# Notebook: a nanobody against a bacterial sulfurtransferase

Target, a sulfurtransferase from Gammaproteobacteria (possibly one domain of it): MAVERDPDGYLMDPDDWNREMACLMASEWNNLTLTDEHFAIIEFMRSWFVEHQIVPDVRDVTKHLTETTDMTKKQAKQYLFELFPHGYMQQACQVAGMRRPRAWSVG

Starting nanobody: QVQLQESGGGLVQAGGSLRLSCAASGSLSSQPLMTWYRQAPGKQREWVATMFGGGSLYYASSVEGRFTLSRDNAKNTVYLQMNSLKPEDTAVYYCNLIQYLRSYWGQGTQVTVSS

Modelled complex:
């Protein structure tokens, strides 16, 4: 069954997401290979969406990192950049099967 | 479920070198984040150097050019090569591993640099 994606590569239905689909989407980003560390972030983002019914902001992810590890906010931002070099909005949200978040103009 | 064992500390003259090791065991991810910290008596813990899972290396300005990170994936061990040691480098050095959004700490290894 074909999985629907918008012109920018985002999944049309978040429920079409699985690890294999995430790996496919990641490979399209300069051959990004998802590790278990990537999936830890992705699974947090997906759980956030289930609980709050909104796509988590990058600040929601960095706050979680600072609460669960000994990272500072600066280290958490760098950690996310190391995992997703093309950015949270563009790369992380896409491979996590999240729709593109609202424009950052409101927040 | 993850244990870290630091080793390689000791007493060394200023200008000398030491190589610290952090051997990780247990349920390891393929590319955990590995960080060295140090703490001198009466001081707060200080960040020294970080190796990200993808291999990027970052150093505190106080050690850049003198300290070098490396790893041996077959042994699940990260090394901190410390050259041109100064008395100010005297501290307990701690290895920190982050995987699956959790931190793990080793017990520390003492480095003492005499003048």
């Amino acid at each position: 069954m074909a999985v629907e994606r918008d012109p920018d590569g985002y999944l049309m239905d978040p429920d079409d997401w699985n690890r294999e689909m995430a790996c496919l989407m990641a490979s399209e980003w300069n051959n990004l290979t998802l590790t278990d560390e990537h999936f830890a972030i992705i699974e947090f983002m997906r759980s956030w969406f289930v609980e709050h019914q909104i796509v988590p902001d990058v600040r929601d992810v960095t706050k979680h990192l600072t609460e669960t590890t000994d990272m500072t906010k600066k280290q958490a931002k760098q950690y996310l950049f190391e995992l997703f070099p093309h950015g949270y909005m563009q790369q992380a949200c896409q491979v996590a099967g999240m729709r593109r978040p609202r424009a950052w103009s409101v927040g | 479920q993850v244990q870290l064992q630091e080793s390689g500390g000791g007493l060394v003259q200023a200008g000398g070198s030491l190589r610290l090791s952090c051997a990780a065991s247990g349920s390891l991810s393929s590319q955990p984040l590995m960080t060295w910290y140090r703490q001198a008596p009466g001081k707060q813990r200080e960040w020294v150097a970080t190796m990200f899972g993808g291999g990027s290396l970052y150093y505190a300005s106080s050690v850049e050019g003198r300290f070098t990170l490396s790893r041996d994936n077959a042994k699940n061990t990260v090394y901190l090569q410390m050259n041109s040691l100064k008395p100010e480098d005297t501290a307990v050095y701690y290895c920190n591993l982050i995987q699956y959004l959790r931190s793990y700490w080793g017990q520390g290894t003492q480095v003492t640099v005499s003048s």

Every structure here is a model, and every effect on binding is read from a computed interface score, not from an experiment.

## CDR2 and CDR3, then CDR1

Step 1 made four replacements in the binder, F52K/Y100K/L101K/S103K, numbered sequentially along the chain. In CDR2, F52 packed on the target's Q78, Y79 and E82. In CDR3, Y100 packed on and hydrogen-bonded to D36, with a backbone hydrogen bond to E37; L101 packed on A40, and its backbone bonded to T68; S103 hydrogen-bonded to D70. With all four lysines applied, binding to the target was presumably much reduced, and the start remained the running best. The model could not place the variant dependably, so no new contacts can be read. Probably the lysines, long and charged, were poor substitutes for the greasy surface of F52 and L101, but the four effects cannot be separated.

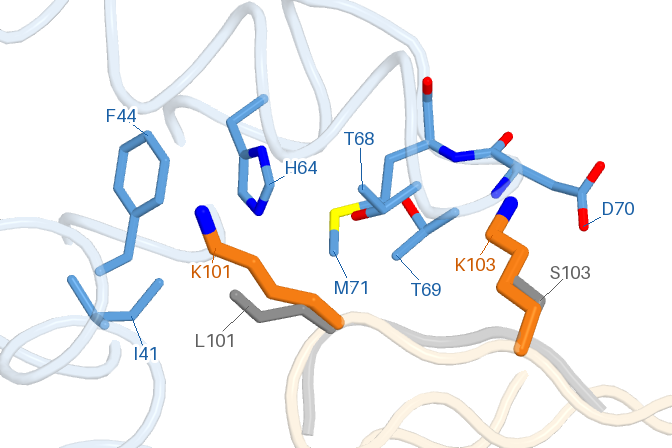
L101K and S103K, with the old side chains in gray, the new ones in orange and target residues including A40's neighbors I41 and F44, plus T68, D70 and M71, in blue; the variant is laid onto the earlier design's pose. These views use one predicted model apiece and draw its polar contacts as dashes; only those that persist from model to model count as bonds in the text.

Step 2 tested Q31Y/G54S/S56W/Y58D. In CDR1, Q31 made only slight contact with T35 and E37. In CDR2, G54 had no lasting contact, S56 hydrogen-bonded to E82, and Y58 hydrogen-bonded to Q78 and E82. Affinity for the target was predicted to increase plainly against the running best, so all four were carried forward. Y31 now packed on E37, H38, E82 and L83, S54 hydrogen-bonded to E82, W56 packed on Q78, and D58 formed a salt bridge with K74. The Y100 hydrogen bond to D36 was lost. The likely gain is broader aromatic contact plus a matched charge at K74, though no single replacement can take the credit.

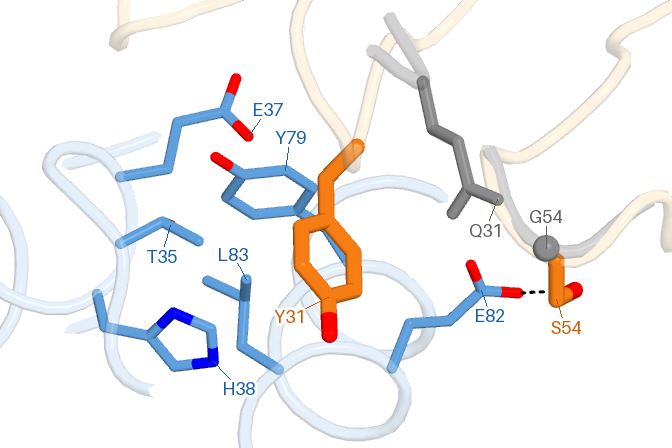
Q31Y and G54S beside the target's T35, E37, H38, Y79, E82 and L83, with the old binder laid onto the new pose.

Step 3 brought S30Q/Y31Q/S54N/W56L. S30 grazed T35 and E37; the other three held the contacts just described. In silico, the variant's affinity declined sharply relative to the running best, which stayed in place. No trustworthy pose emerged. Replacing two aromatic side chains, Y31 and W56, with smaller ones may have cost packing surface, but S30Q and S54N came along and could share the blame.

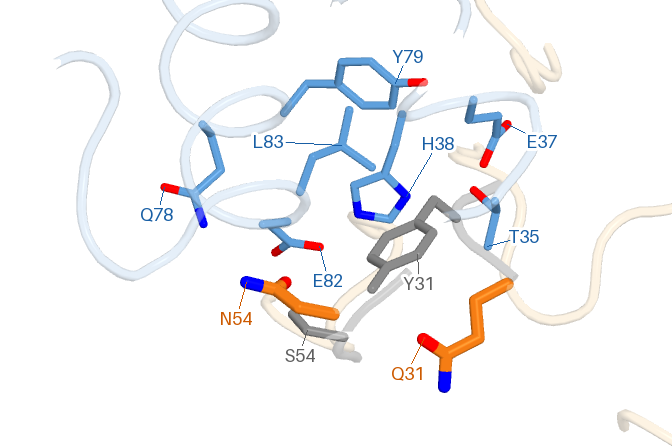
Y31Q and S54N near the target's T35, E37, H38, Q78, Y79, E82 and L83, with the variant laid onto the earlier design's pose.

## CDR1 at E37, CDR3 at A40 and D70

Step 4 was a single replacement in CDR1, S29K. S29 hydrogen-bonded to E37 on a target helix. With S29K applied, binding was presumably reduced by a large margin, and the running best was kept. The model offered no reliable placement. Lysine's positive charge should suit an acidic partner, so charge alone does not account for the result; its much greater length may not fit where serine sat.

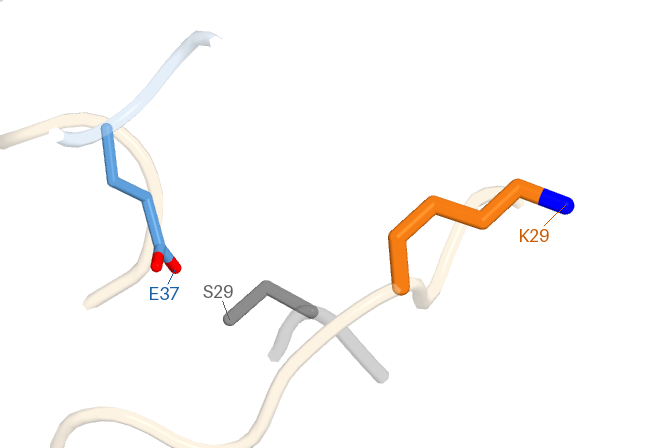
S29K beside the target's E37.

Step 5 paired L101A/S103F in CDR3. L101 packed on A40, L65 and Y79, while S103 hydrogen-bonded to D70 in a target loop. Predicted affinity decreased greatly with the running best as reference, so neither replacement was kept. Again the pose was too uncertain to interpret. Alanine offers less nonpolar surface than leucine, and phenylalanine cannot form serine's side-chain hydrogen bond; either change could have contributed.

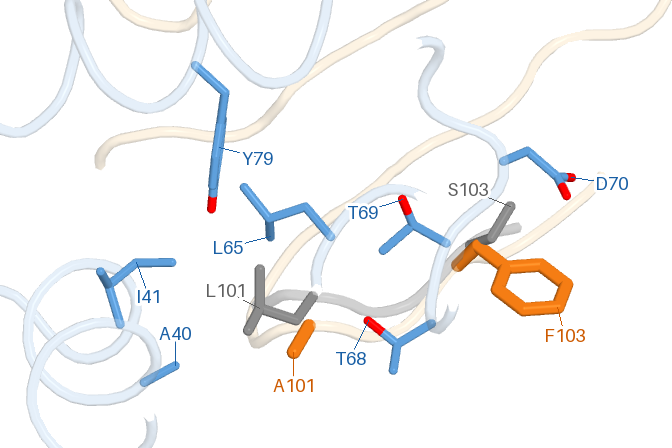
L101A and S103F among the target's A40, I41, L65, T68, T69, D70 and Y79.

Step 6 returned to one of those positions with S103T, again starting from the S103 hydrogen bond to D70. In silico, the variant's affinity was on par with the running best, which was left unchanged. T103 made only slight contact with T69 and D70, and the hydrogen bond was gone. Threonine keeps serine's hydroxyl and adds little bulk, which may be why it was tolerated; the bond itself seems to have counted for little in the prediction.

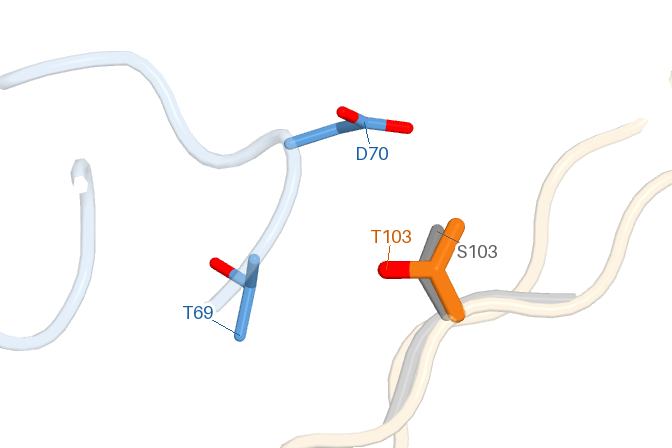
S103T beside the target's T69 and D70.

## CDR2 at E82, CDR3 from D36 to M71

Step 7 combined S54Q/Y100T. S54 hydrogen-bonded to E82 through both its backbone and its side chain; Y100 packed on D36 and E37 and made a backbone hydrogen bond to E37. With both applied, binding was presumably enhanced by a plain margin, and the pair was carried forward. Q54 kept the backbone bond and packed on E82, while T100 packed on E37 alone. S30 also gained packing on T35. The contacts around T100 shrank, so they do not explain the gain, and the pair leaves its source open.

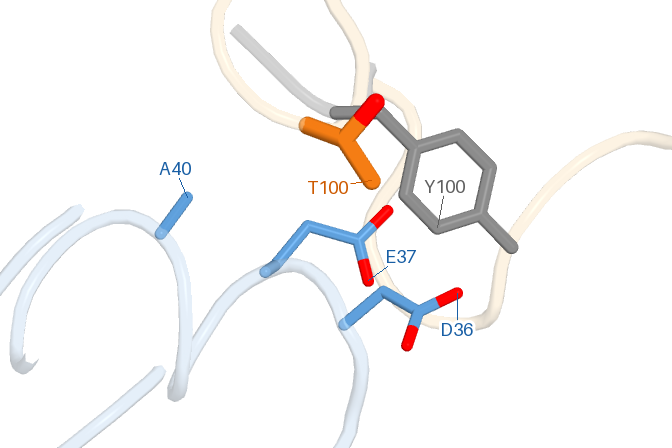
Y100T beside the target's D36, E37 and A40.

Step 8 tried I98Y alone. I98, in CDR3, packed on T69, D70 and M71 in a target loop. Affinity was predicted to decrease greatly relative to the running best, and I98 stayed. The model settled on no dependable pose. Tyrosine is larger and more polar than isoleucine, and may not have been accommodated in this version of the binder.

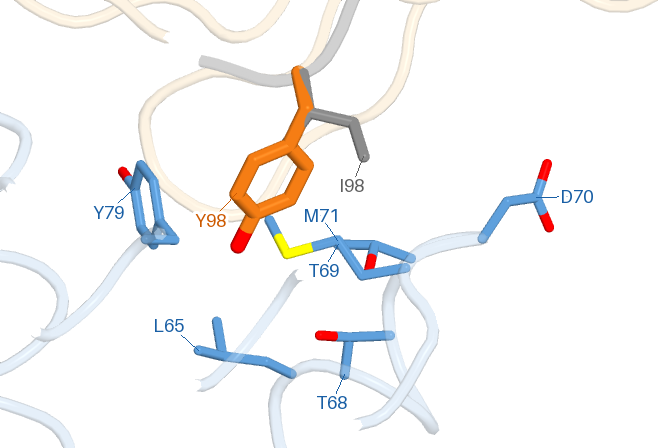
I98Y near the target's L65, T68, T69, D70, M71 and Y79.

Step 9 tried the same tyrosine with a CDR2 replacement, Q54S/I98Y. Q54 held E82 by a backbone hydrogen bond and by packing; I98 had its loop contacts as before. In silico, affinity declined plainly relative to the running best, which was retained. This time Y98 could be placed, packing on T69, M71 and Y79, and S54 hydrogen-bonded to E82. However, the S29 bond to E37 disappeared, as did the packing of Y31 on E37 and S30 on T35. Those CDR1 losses may have outweighed what Y98 gained.

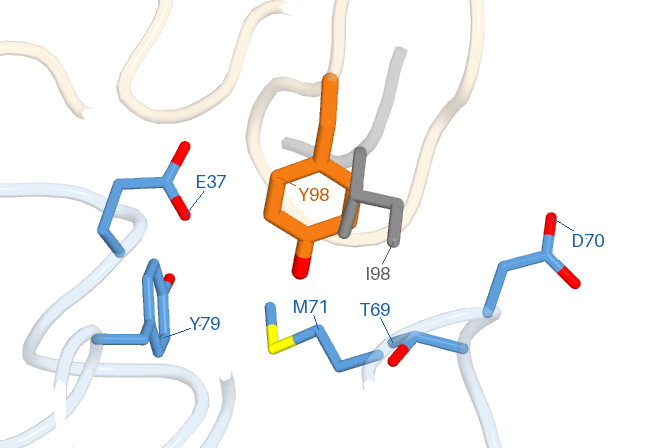
I98Y near the target's E37, T69, D70, M71 and Y79.

## CDR1 and CDR2 across the helices

Step 10 changed S30H/P32F/L33G/F52W. S30 packed on T35, P32 scarcely met E37, L33 packed on M71, and F52 packed on Q75, Q78 and E82. With these applied, binding was presumably far weaker, and the running best stood. No pose was firm enough to read. L33G removed a whole nonpolar side chain, a likely cost, while the other three added bulk; their shares are unknown.

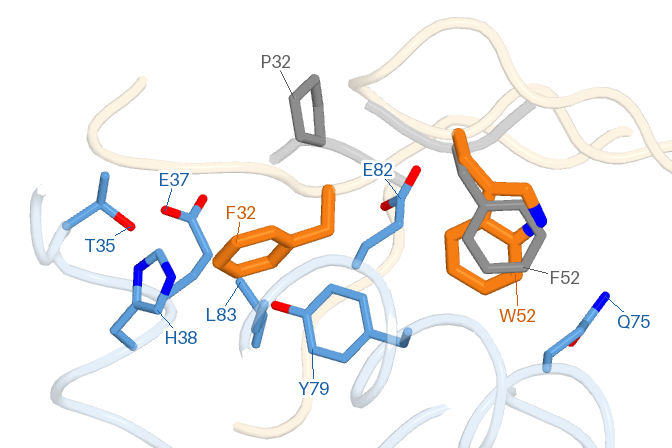
P32F and F52W near the target's T35, E37, H38, Q75, Y79, E82 and L83, with the variant laid onto the earlier design's pose.

Step 11 paired Y31S/Q54N. Y31 packed on T35, E37, H38, E82 and L83, and Q54 had its backbone bond and packing at E82. Predicted affinity decreased greatly against the running best, so both old residues stayed. N54 preserved the E82 contacts, but S31 merely brushed E37, and S30 lost its packing on T35. The missing aromatic ring at 31 is the more likely cause, though the pair does not prove it.

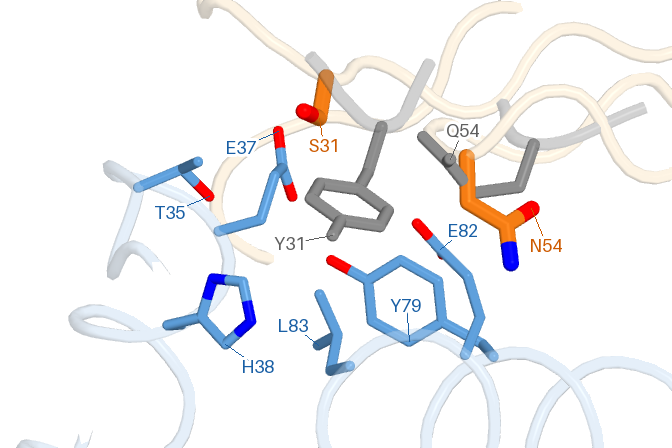
Y31S and Q54N near the target's T35, E37, H38, Y79, E82 and L83.

Step 12 applied Y31L/T50G/G53S/D58E. Y31 had the same broad contacts, T50 hydrogen-bonded to Q75, G53 touched E82 lightly, and D58 held its salt bridge with K74. In silico, affinity fell far below the running best, which did not change. E58 kept the salt bridge, but L31 packed only on L83, G50 lost its bond, and F52 no longer packed on Q75. Leucine is nonpolar yet lacks tyrosine's ring, so lost contact at 31 may again have mattered, alongside the CDR2 changes.

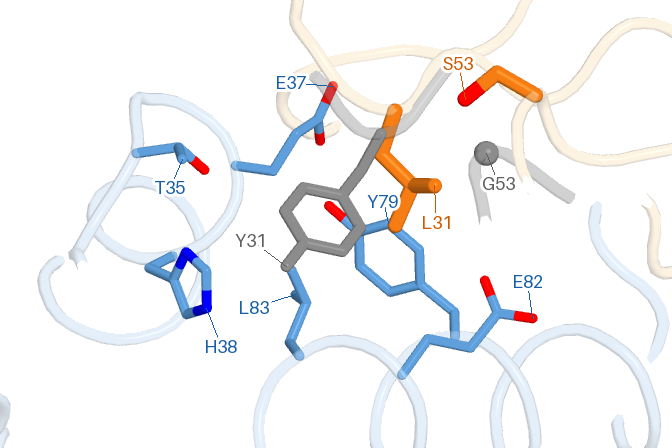
Y31L and G53S near the target's T35, E37, H38, Y79, E82 and L83.

## CDR1 with CDR3, then CDR2

Step 13 combined P32G/I98Y. P32 scarcely met E37; I98 packed on T69, D70 and M71. With both applied, binding was presumably enhanced, plainly so, and the pair was carried forward. G32 made no steady contact, while Y98 packed on T69 and M71. L33 gained packing on Y79, and D58 gained a hydrogen bond to Q75. Because I98Y had fared badly without P32G, the smaller, more flexible glycine may have helped CDR1 adjust to the tyrosine, though P32G was never tried alone.

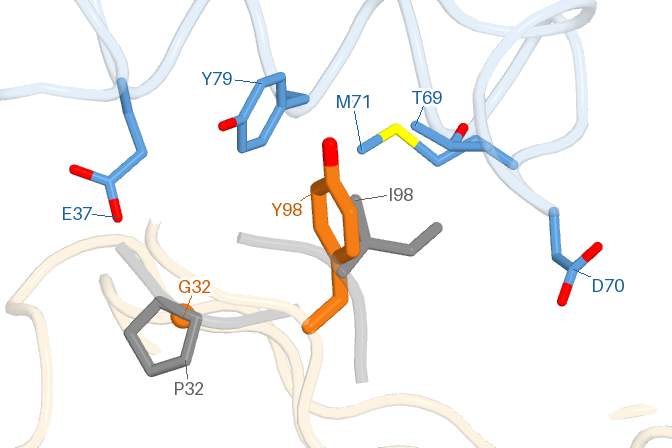
P32G and I98Y near the target's E37, T69, D70, M71 and Y79.

Step 14 paired W56L/T100N. W56 packed on K74 and Q78, and T100 made a backbone hydrogen bond to E37. Affinity was predicted to decrease greatly with the running best as reference, and neither change was kept. L56 packed on Q78 but not K74; N100 retained its backbone bond. D58 lost its bond to Q75. Leucine's smaller surface may explain part of the drop, but N100 cannot be excluded.

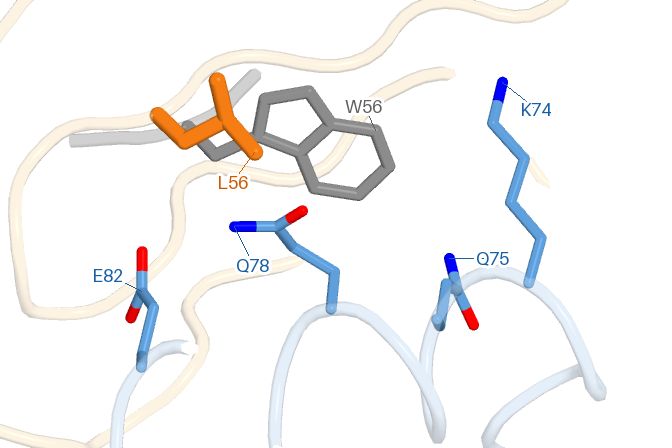
W56L near the target's K74, Q75, Q78 and E82.

Step 15 made one replacement, Q54S, in CDR2. Q54 packed on E82 and hydrogen-bonded to it through its backbone. In silico, the variant's affinity improved plainly over the running best, and S54 was carried forward. S54 kept both contacts and added a side-chain hydrogen bond to E82, while the framework residue Y37 gained one to D70. Serine's short, polar side chain appears to suit the acidic E82 here.

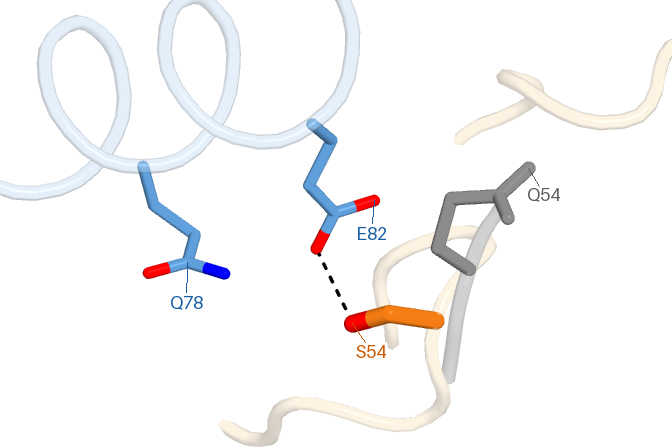
Q54S beside the target's Q78 and E82.

## L33 and its surroundings

Step 16 was L33T in CDR1. L33 packed on M71 and Y79. With it applied, binding was presumably reduced by a large margin, and L33 stayed. T33 only grazed M71 and Y79; Y37 lost its bond to D70, though R45 gained a salt bridge there. Threonine is smaller and more polar than leucine, a likely handicap against these two largely nonpolar side chains.

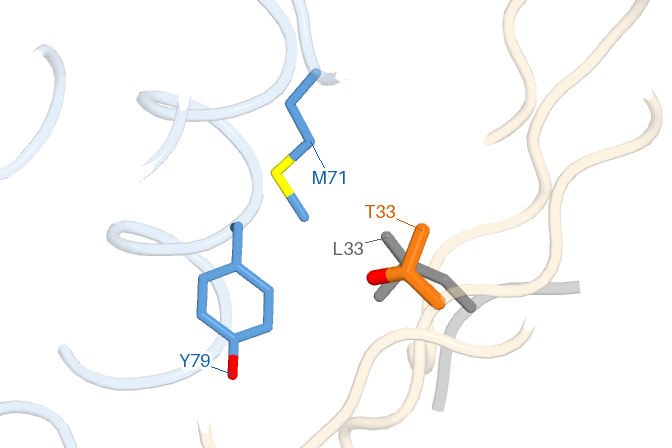
L33T beside the target's M71 and Y79.

Step 17 tested Y31I/T50S/F52Y/S54Y. Y31 packed on T35, E37, H38, E82 and L83; T50 had slight contact with Q75; F52 packed on Q75, Q78, Y79 and E82; S54 bonded to and packed on E82. Predicted affinity decreased greatly against the running best, which was kept. The binder's pose shifted. I31 reached only T35 and E37, Y52 lost Q75, and Y54 packed on E82 without its hydrogen bonds, although S50 gained one to Q75. The bulkier residue at 54 may have disturbed the fit, but four changes came together.

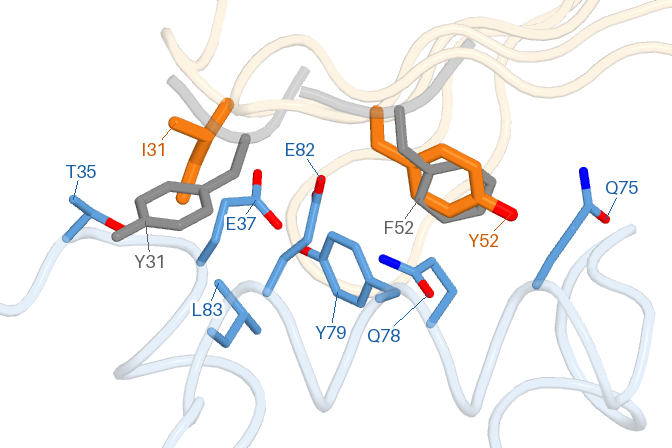
Y31I and F52Y near the target's T35, E37, Q75, Q78, Y79, E82 and L83.

Step 18 replaced the same leucine with lysine, L33K, losing packing on M71 and Y79. In silico, affinity declined sharply relative to the running best, and L33 was retained. No dependable pose was found. A charged side chain is probably a poor match for a mainly nonpolar contact.

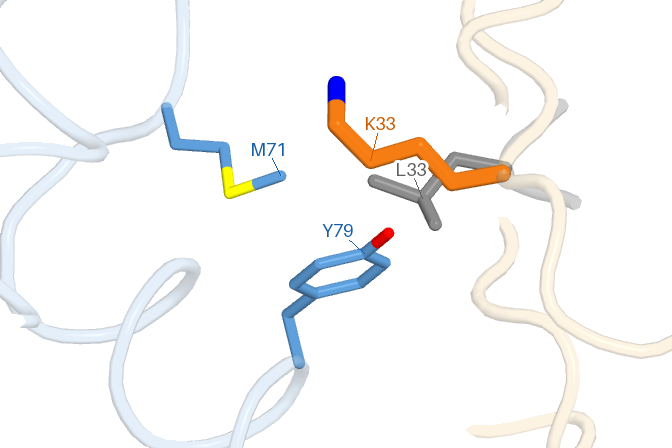
L33K beside the target's M71 and Y79.

## The complete interface

The overall best was the design from step 15, predicted to bind far better than the start: QVQLQESGGGLVQAGGSLRLSCAASGSLSSYGLMTWYRQAPGKQREWVATMFGSGWLDYASSVEGRFTLSRDNAKNTVYLQMNSLKPEDTAVYYCNLYQTLRSYWGQGTQVTVSS

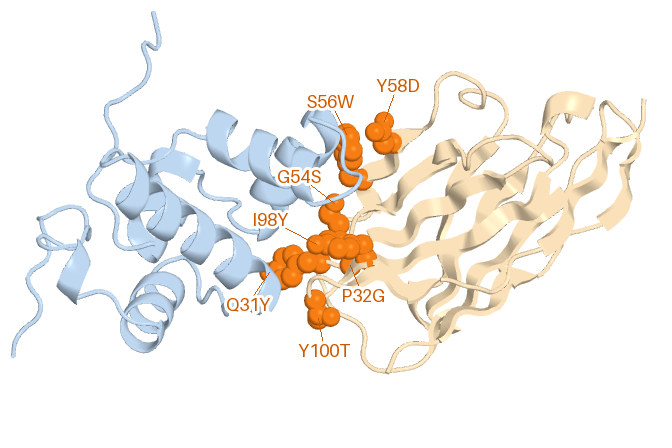
The whole final complex, with the target in pale blue, the binder in pale orange and the side chains that differ from the start as orange spheres.

## What this target wants from a binder

The predictions favor a nonpolar, leucine-sized side chain at binder position 33, against the target's M71 and Y79. This is the clearest lesson: threonine and lysine each failed there alone. L101 probably plays a similar role at A40, though its replacements were never isolated.

Aromatic residues are favored at 31, 52 and 56, where Y31, F52 and W56 spread across the helices bearing E37, Q78 and E82. Replacing them always accompanied a large predicted loss, but always in company. Even the aromatic swaps F52W and F52Y sat in losing combinations, so ring type may matter too.

Small polar residues suit 29 and 54, facing E37 and E82. S54 beat Q54 when tested alone, late in the series; S29K alone was costly. At 103, serine and threonine were predicted to be equivalent. An acid at 58 pairs sensibly with K74, though its own contribution was not isolated.

Y98 calls for context: it was favored with G32, but not without it. T100 came in with a gain it shared with another replacement.

Above all, the predictions advise against lysine at the positions tried. Every variant carrying one fell far behind, even beside acidic target residues.